User: How does a small helical protein grip a site that mixes aromatic and aliphatic side chains with charges and backbone groups? The target is an N-acetyltransferase from Clostridiaceae, and the minibinder has 89 residues.

Target sequence: MIITVSEKNIQEAAKIHSISWKDSHIDFCSKDFIEKHNTENQIMYIRNEIKLGKIMYILIENYPVGIVSVHDNVIENLYVLPNEQGNGYGTKLLLFAISKCKNEPILWILNNNKRAYKLYSKYGFKKTGNINILSESISEIEMKKSQS

Starting binder: MSLSEEELAKRLRKLLKRVKKLYDKWDKATEEDLEEVFDEFAELYKRLKKAKEVRKELLEVFKLIAEIRAEKYGQDVRDVMREMRKRLK

Structure prediction before any mutation:
């Protein structure tokens, strides 16, 4: 069951975000910056994201296992708890997020995330050529799912 | 690296020290402070982006400015970095 994140479930969303965010950012952000991303700070972050027009969704199986955000046609913050990966939850969240995009979906992946690249490619995302350099070895790569 | 690039590299290292001081007290950094360091960074980046010898320092300045903004304004650091990259084009 995928539902919208609101004040009623924001604690659970922030916990997933905090855990998954650190794993994805440790290779290009400062250690001090990473250490500030605890659950409390992530609640305030999610509130600000919602104020800016992003909609976050949470996947609940027997308990909350993953999140995804959508803003217009941009898919962000697709995270599944590390111990719940490999159960098809990322696919469920991705397909749901695609259905919520107002136009051709766009996302950014880290260049070291081969699993995500395979998933997005399987569902029709292709690299656009736009790159955001984050460190010497880590970049974000834009991918887009075109209508055809 | 040319002599003019060596002079610019010295300016970059001074800028890095300034940005590190702002980082240590990020809650006191003003928008004017952040724009001033970004403007100096953008000028140096334009002239040094092909100099491999200072690539680490360029990336470090870029990262620290983005982290200060993300903390100060409650923004996603990757969103901040993408906006900063647009300004460097």
């Amino acid at each position: 069951m995928i539902i919208t994140v609101s004040e009623k479930n924001i604690q659970e969303a922030a916990k997933i975000h905090s855990i998954s965010w650190k794993d994805s950012h440790i290779d290009f952000c400062s250690k001090d910056f990473i250490e500030k991303h605890n659950t409390e700070n992530q609640i305030m972050y999610i509130r600000n994201e919602i104020k800016l027009g992003k909609i976050m969704y949470i996947l609940i199986e027997n308990y909350p296992v993953g999140i995804v955000s959508v803003h217009d046609n941009v898919i962000e913050n697709l995270y599944v708890l590390p111990n719940e990966q490999g159960n098809g939850y990322g696919t469920k969240l991705l397909l749901f997020a695609i259905s919520k995009c107002k136009n051709e979906p766009i996302l950014w992946i880290l260049n070291n995330n081969k699993r995500a690249y395979k998933l997005y490619s399987k569902y029709g995302f292709k690299k656009t050529g736009n790159i955001n350099i984050l460190s010497e070895s880590i970049s974000e790569i834009e991918m887009k799912k075109s209508q055809s | 690296m040319s002599l003019s690039e060596e002079e610019l590299a010295k300016r970059l290292r001074k800028l890095l020290k300034r940005v590190k001081k702002l980082y240590d007290k990020w809650d006191k950094a003003t928008e004017e402070d952040l724009e001033e360091v970004f403007d100096e960074f953008a000028e140096l980046y334009k002239r040094l982006k092909k100099a491999k010898e200072v690539r680490k320092e360029l990336l470090e300045v870029f990262k620290l400015i983005a982290e200060i903004r993300a903390e100060k304004y409650g923004q996603d650091v990757r969103d901040v970095m993408r906006e900063m990259r647009k300004r460097l084009k």

Expert: It has to cover greasy surfaces while giving polar groups partners to replace the water they lose. Every structure and outcome here is computed, not measured in an assay. Each mutant alters the running best binder, initially your starting sequence, and is compared with it.

User: Would you expect glutamine in place of Arg85 to loosen the binder's hold?

Expert: No, the predicted hold is about the same. In helix 4, Arg85 lies against target Ile133 and hydrogen-bonds to its backbone. Glutamine keeps that bond and rests on target Asn132, so the charge seems dispensable. The running best keeps arginine.

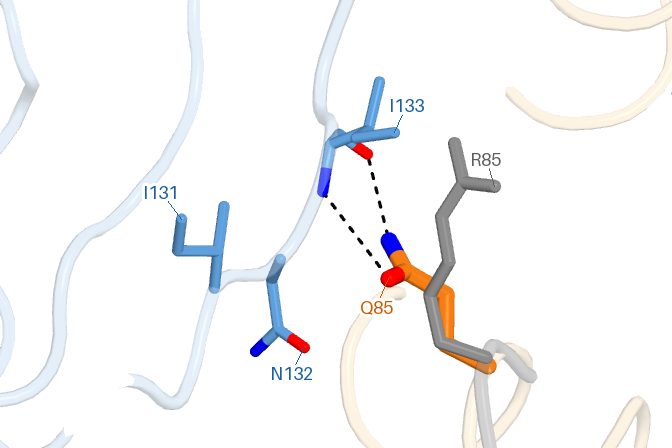
Glutamine in place of Arg85 near target Asn132 and Ile133, with the old side chain gray, the new one orange and target residues blue. Only one of the repeated predictions is pictured each time, with dashes for its possible hydrogen bonds; some don't hold up in repeat predictions, and the text doesn't count them.

User: I'm worried methionine in place of Arg78 might wreck binding. Should I be?

Expert: Yes, binding is predicted to worsen greatly. Arg78, in helix 4, lies against target His25, Phe28 and Leu134 and forms a salt bridge with Glu140. Methionine cannot supply that charge, a likely cause, though the mutant has no reliably modelled position.

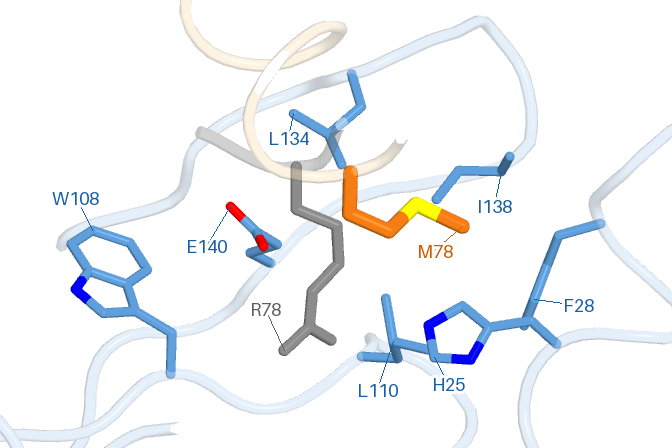
Methionine in place of Arg78, near target His25, Phe28, Leu134 and Glu140.

User: True or false: leucine in place of Arg82 changes binding very little.

Expert: False; predicted binding deteriorates sharply. One turn along, Arg82 touches target Trp108 and Asn132 and also pairs with Glu140. The mutant's placement is uncertain, but leucine probably lacks the necessary reach and charge.

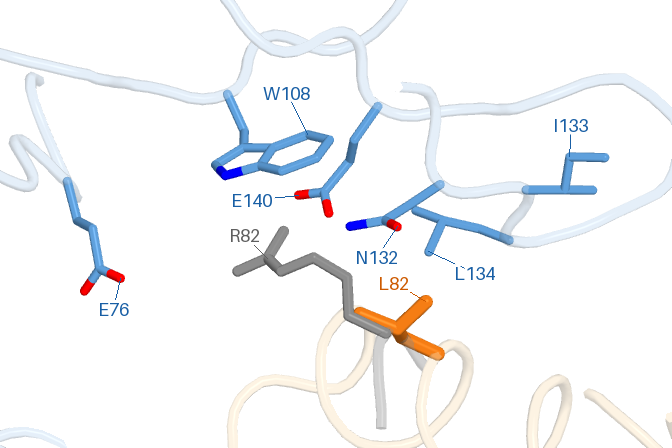
Leucine in place of Arg82, near target Trp108, Asn132 and Glu140.

User: Give a verdict on phenylalanine in place of Tyr23: tighter, looser or the same?

Expert: About the same, as modelled. Tyr23, in helix 1, hydrogen-bonds to the backbone of target Phe33. Phenylalanine instead leans on target Asp32, while binder Trp26 meets target Lys36. The hydroxyl appears optional, but tyrosine stays.

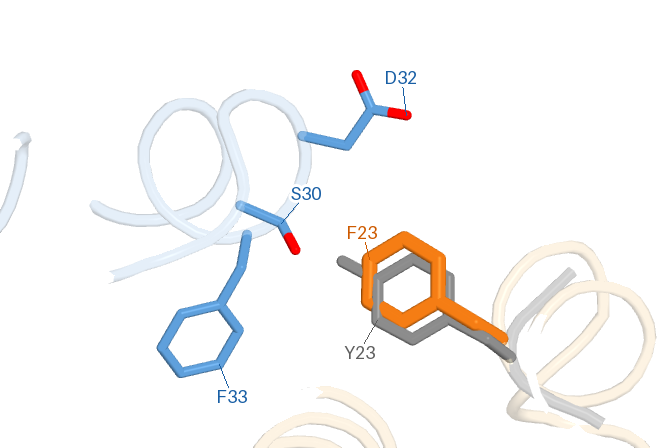
Phenylalanine in place of Tyr23, near target Asp32 and Phe33.

User: Can tryptophan in place of Glu67 be regarded as beneficial?

Expert: No, it is predicted to be detrimental. From helix 3, Glu67 hydrogen-bonds to the side chain and backbone of target Ser30 and touches Phe33. An indole cannot mimic that carboxylate, which may be the trouble; the new arrangement is uncertain.

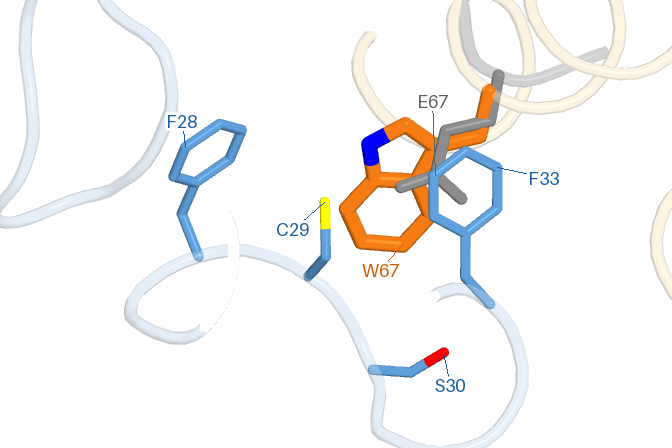
Tryptophan in place of Glu67, near target Ser30 and Phe33.

User: Is binding impaired by asparagine in place of Lys56 together with serine in place of Val77?

Expert: Yes, severely, in the prediction. Lys56 in helix 3 touches target Glu136, and Val77 in helix 4 touches target Phe33. Smaller polar residues could sacrifice either contact, but no dependable complex emerges, and neither substitution can be blamed alone.

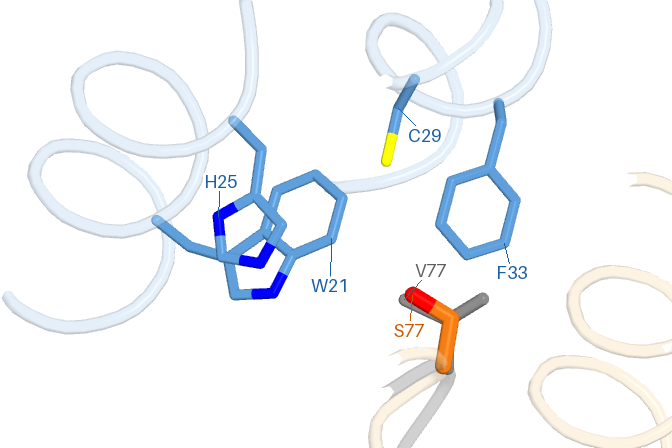
Serine in place of Val77, near target Trp21, Cys29 and Phe33.

User: Would you expect tyrosine in place of Arg78 to loosen the hold?

Expert: Yes, the computed hold is far looser, with no trustworthy placement. A ring might suit target His25 and Phe28, but like methionine it offers Glu140 no positive charge.

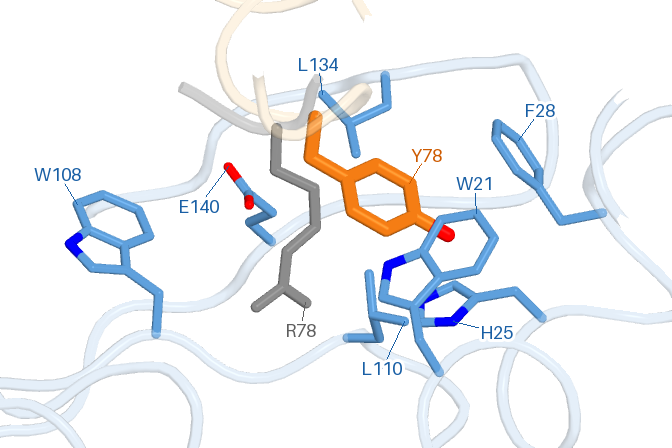
Tyrosine in place of Arg78, near target His25, Phe28 and Glu140.

User: Should I worry about valine in place of Glu67?

Expert: Yes, binding is expected to worsen, and the binder's position becomes unclear. Small valine and bulky tryptophan both do worse, which points to the lost hydrogen bonds with target Ser30 more than to size.

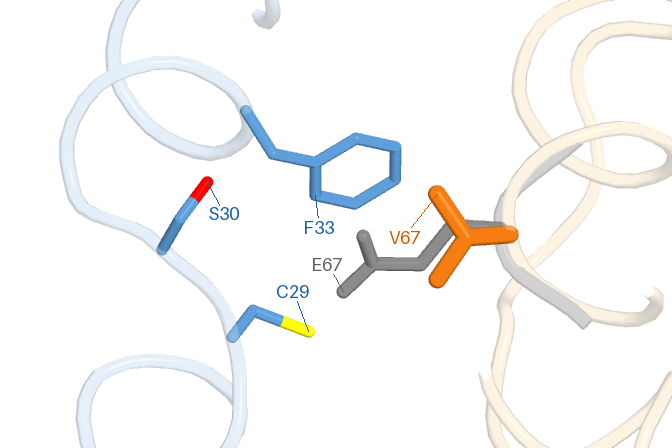
Valine in place of Glu67, near target Ser30 and Phe33.

User: True or false: tyrosine in place of Val77 makes little difference.

Expert: False; predicted binding improves. Valine reaches only target Phe33, whereas tyrosine also meets Trp21 and Cys29, plausibly filling an aromatic patch better. Binder Arg78 leaves target Phe28, gaining contact with Leu110 and a hydrogen bond to the Trp108 backbone. This mutant becomes the running best.

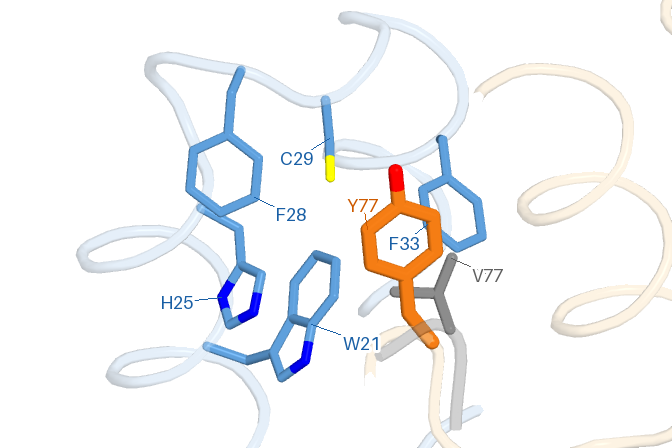
Tyrosine in place of Val77, near target Trp21, Cys29 and Phe33.

User: Your verdict on tryptophan in place of Arg85?

Expert: Much looser, by prediction. Arg85 now hydrogen-bonds to target Asn132 as well as the Ile133 backbone. The mutant cannot be placed with confidence, but since glutamine was tolerated, this spot may need a slender, flexible hydrogen-bond donor.

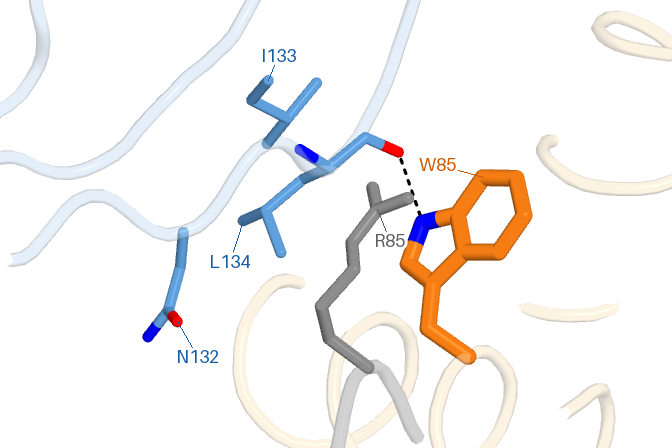
Tryptophan in place of Arg85, near target Asn132 and Ile133.

User: Is lysine in place of Gln75, combined with glutamate in place of Asp79, beneficial?

Expert: Yes, the pair is predicted to help. Loop position 75 only grazes target Tyr45, before and after. In helix 4, glutamate keeps aspartate's salt bridge to target Lys54 and remains near the target's acidic Glu49 and Glu76. Binder Asp76 loses a hydrogen bond to target Tyr45 but escapes Glu49, perhaps easing repulsion. Neither substitution can be credited separately, and both join the running best.

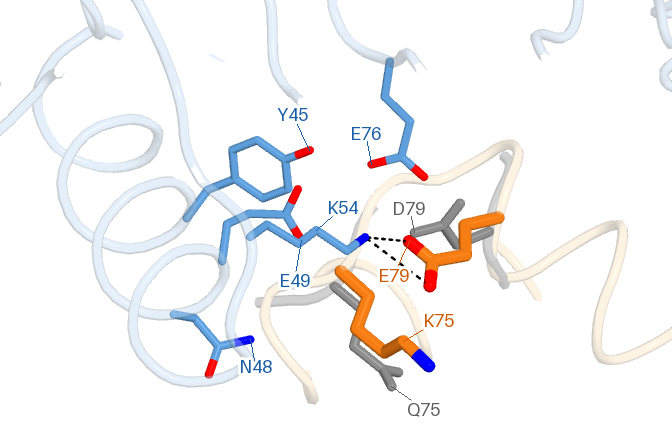
Lysine in place of Gln75 and glutamate in place of Asp79, near target Tyr45, Glu49, Lys54 and Glu76.

User: Does methionine in place of Lys63 impair binding?

Expert: Yes, modelled binding is impaired. Lys63, in helix 3, only brushes target Phe28 and Ser30. Methionine meets target Trp21 and Phe33, but with the binder docked differently, so these contacts do not simply add to the existing interface.

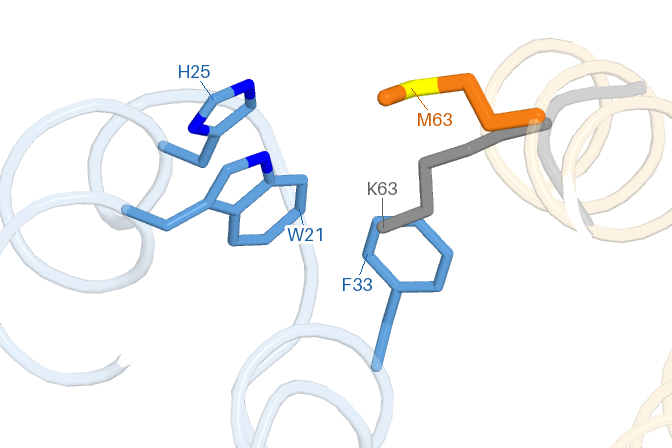
Methionine in place of Lys63, near target Trp21, His25 and Phe33, with the old binder laid onto the new pose.

User: Would you expect phenylalanine in place of Lys72 to loosen the hold?

Expert: Yes, the predicted loss is large. Neither residue makes lasting contact with the target from this helix 3 position. Binder Glu67 loses some packing on target Ser30, and binder Lys63 gains a hydrogen bond to the target's Phe28 backbone, but these shifts hardly explain the result.

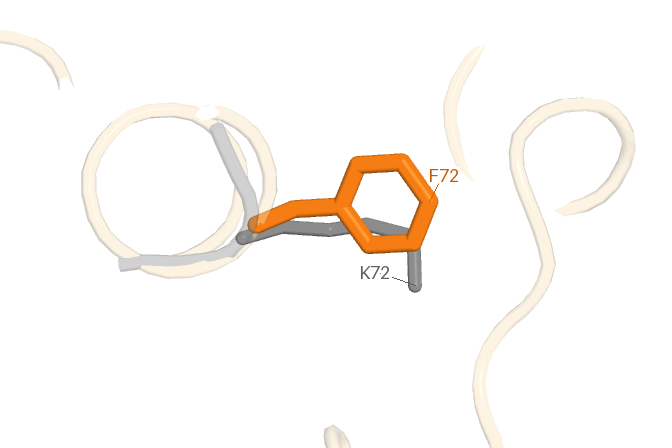
Phenylalanine in place of Lys72, with no target residue close enough to draw.

User: I'm worried about phenylalanine in place of Leu59. Should I be?

Expert: Yes, computed binding worsens. Leu59, in helix 3, rests on target Ser135 and Glu136. Phenylalanine trades those for Ile133, suggesting that the larger ring fits this loop less well.

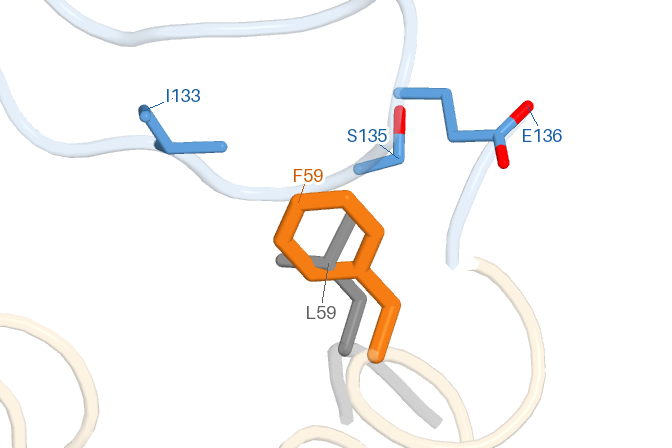
Phenylalanine in place of Leu59, near target Ile133, Ser135 and Glu136.

User: True or false: phenylalanine in place of Met81 changes binding very little.

Expert: True, as predicted. In helix 4, the ring keeps methionine's contact with target Leu134 and adds Ile133. However, binder Arg78 loses target Leu134, and binder Arg82 and Arg85 lose target Asn132, perhaps cancelling the gain. Methionine stays.

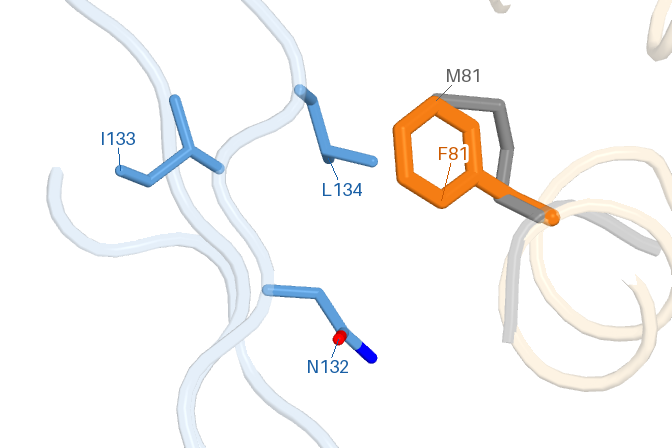
Phenylalanine in place of Met81, near target Ile133 and Leu134.

User: Tighter, looser or the same with arginine in place of Trp26?

Expert: Tighter, in the prediction. Trp26, in a binder loop, lies against target Lys36. Arginine puts a like charge near that lysine, which would normally be unfavorable, so the contacts do not explain the gain. The running best now carries Arg26.

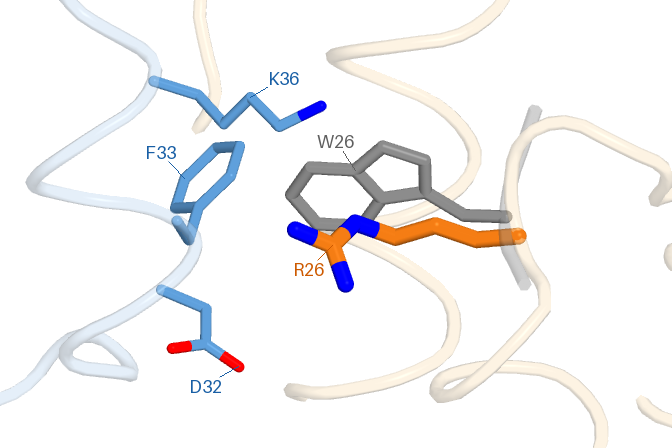
Arginine in place of Trp26, near target Asp32, Phe33 and Lys36.

User: Can glutamine in place of Lys63 be considered beneficial?

Expert: No, it is computed to be detrimental, although glutamine hydrogen-bonds to the backbone of target Leu134 where lysine hardly touches the target. Both neutral replacements do worse, so the charge may matter, though no salt bridge accounts for it.

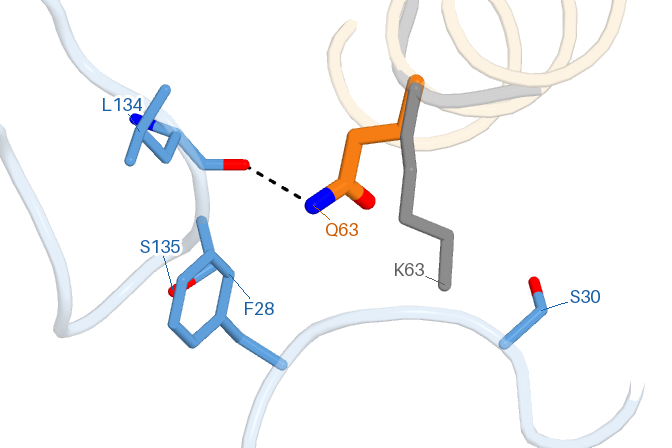
Glutamine in place of Lys63, near target Phe28, Ser30 and Leu134.

User: Is binding impaired by methionine in place of Glu71 plus leucine in place of Arg78?

Expert: Yes, predicted binding is badly impaired. In helix 3, methionine keeps glutamate's contact with target Phe33 and adds Lys36. Leucine still touches target His25, Leu134 and Glu140, but loses the salt bridge, the Leu110 contact and the bond to the Trp108 backbone. Earlier mutants make position 78 the likelier cause, though this pair cannot isolate it.

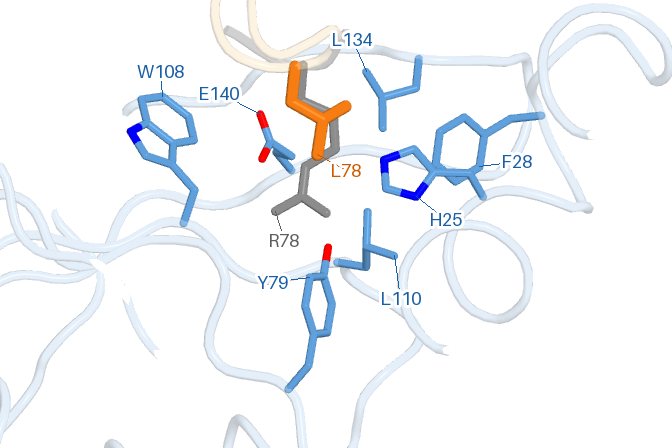
Leucine in place of Arg78, near target His25, Trp108, Leu134 and Glu140.

User: Which design is best overall, and what does this target want?

Expert: The best carries Arg26, Lys75, Tyr77 and Glu79. It is predicted to bind far better than the start, with a confidently modelled interface.

Final binder: MSLSEEELAKRLRKLLKRVKKLYDKRDKATEEDLEEVFDEFAELYKRLKKAKEVRKELLEVFKLIAEIRAEKYGKDYREVMREMRKRLK

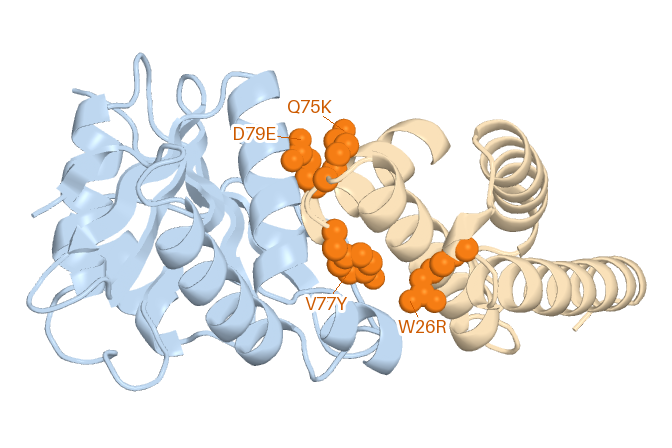
The final complex, with the target pale blue, the binder pale orange and side chains that differ from the start as orange spheres.

The predictions favor an interface carried by binder helices 3 and 4. They call for arginines at 78 and 82 to pair with target Glu140, tyrosine at 77 against target Trp21, Cys29 and Phe33, and glutamate at 67 to hydrogen-bond with target Ser30. Along the target's Asn132 to Glu136 stretch, they favor leucine at 59, methionine or phenylalanine at 81, and a flexible donor at 85.

For less clear reasons, they also prefer Arg26, Lys75 with Glu79, and the original lysines at 63 and 72. They argue against uncharged replacements for Arg78, Arg82 or Glu67, bulky rings at 59, 72 or 85, and shrinking positions 56 and 77 together.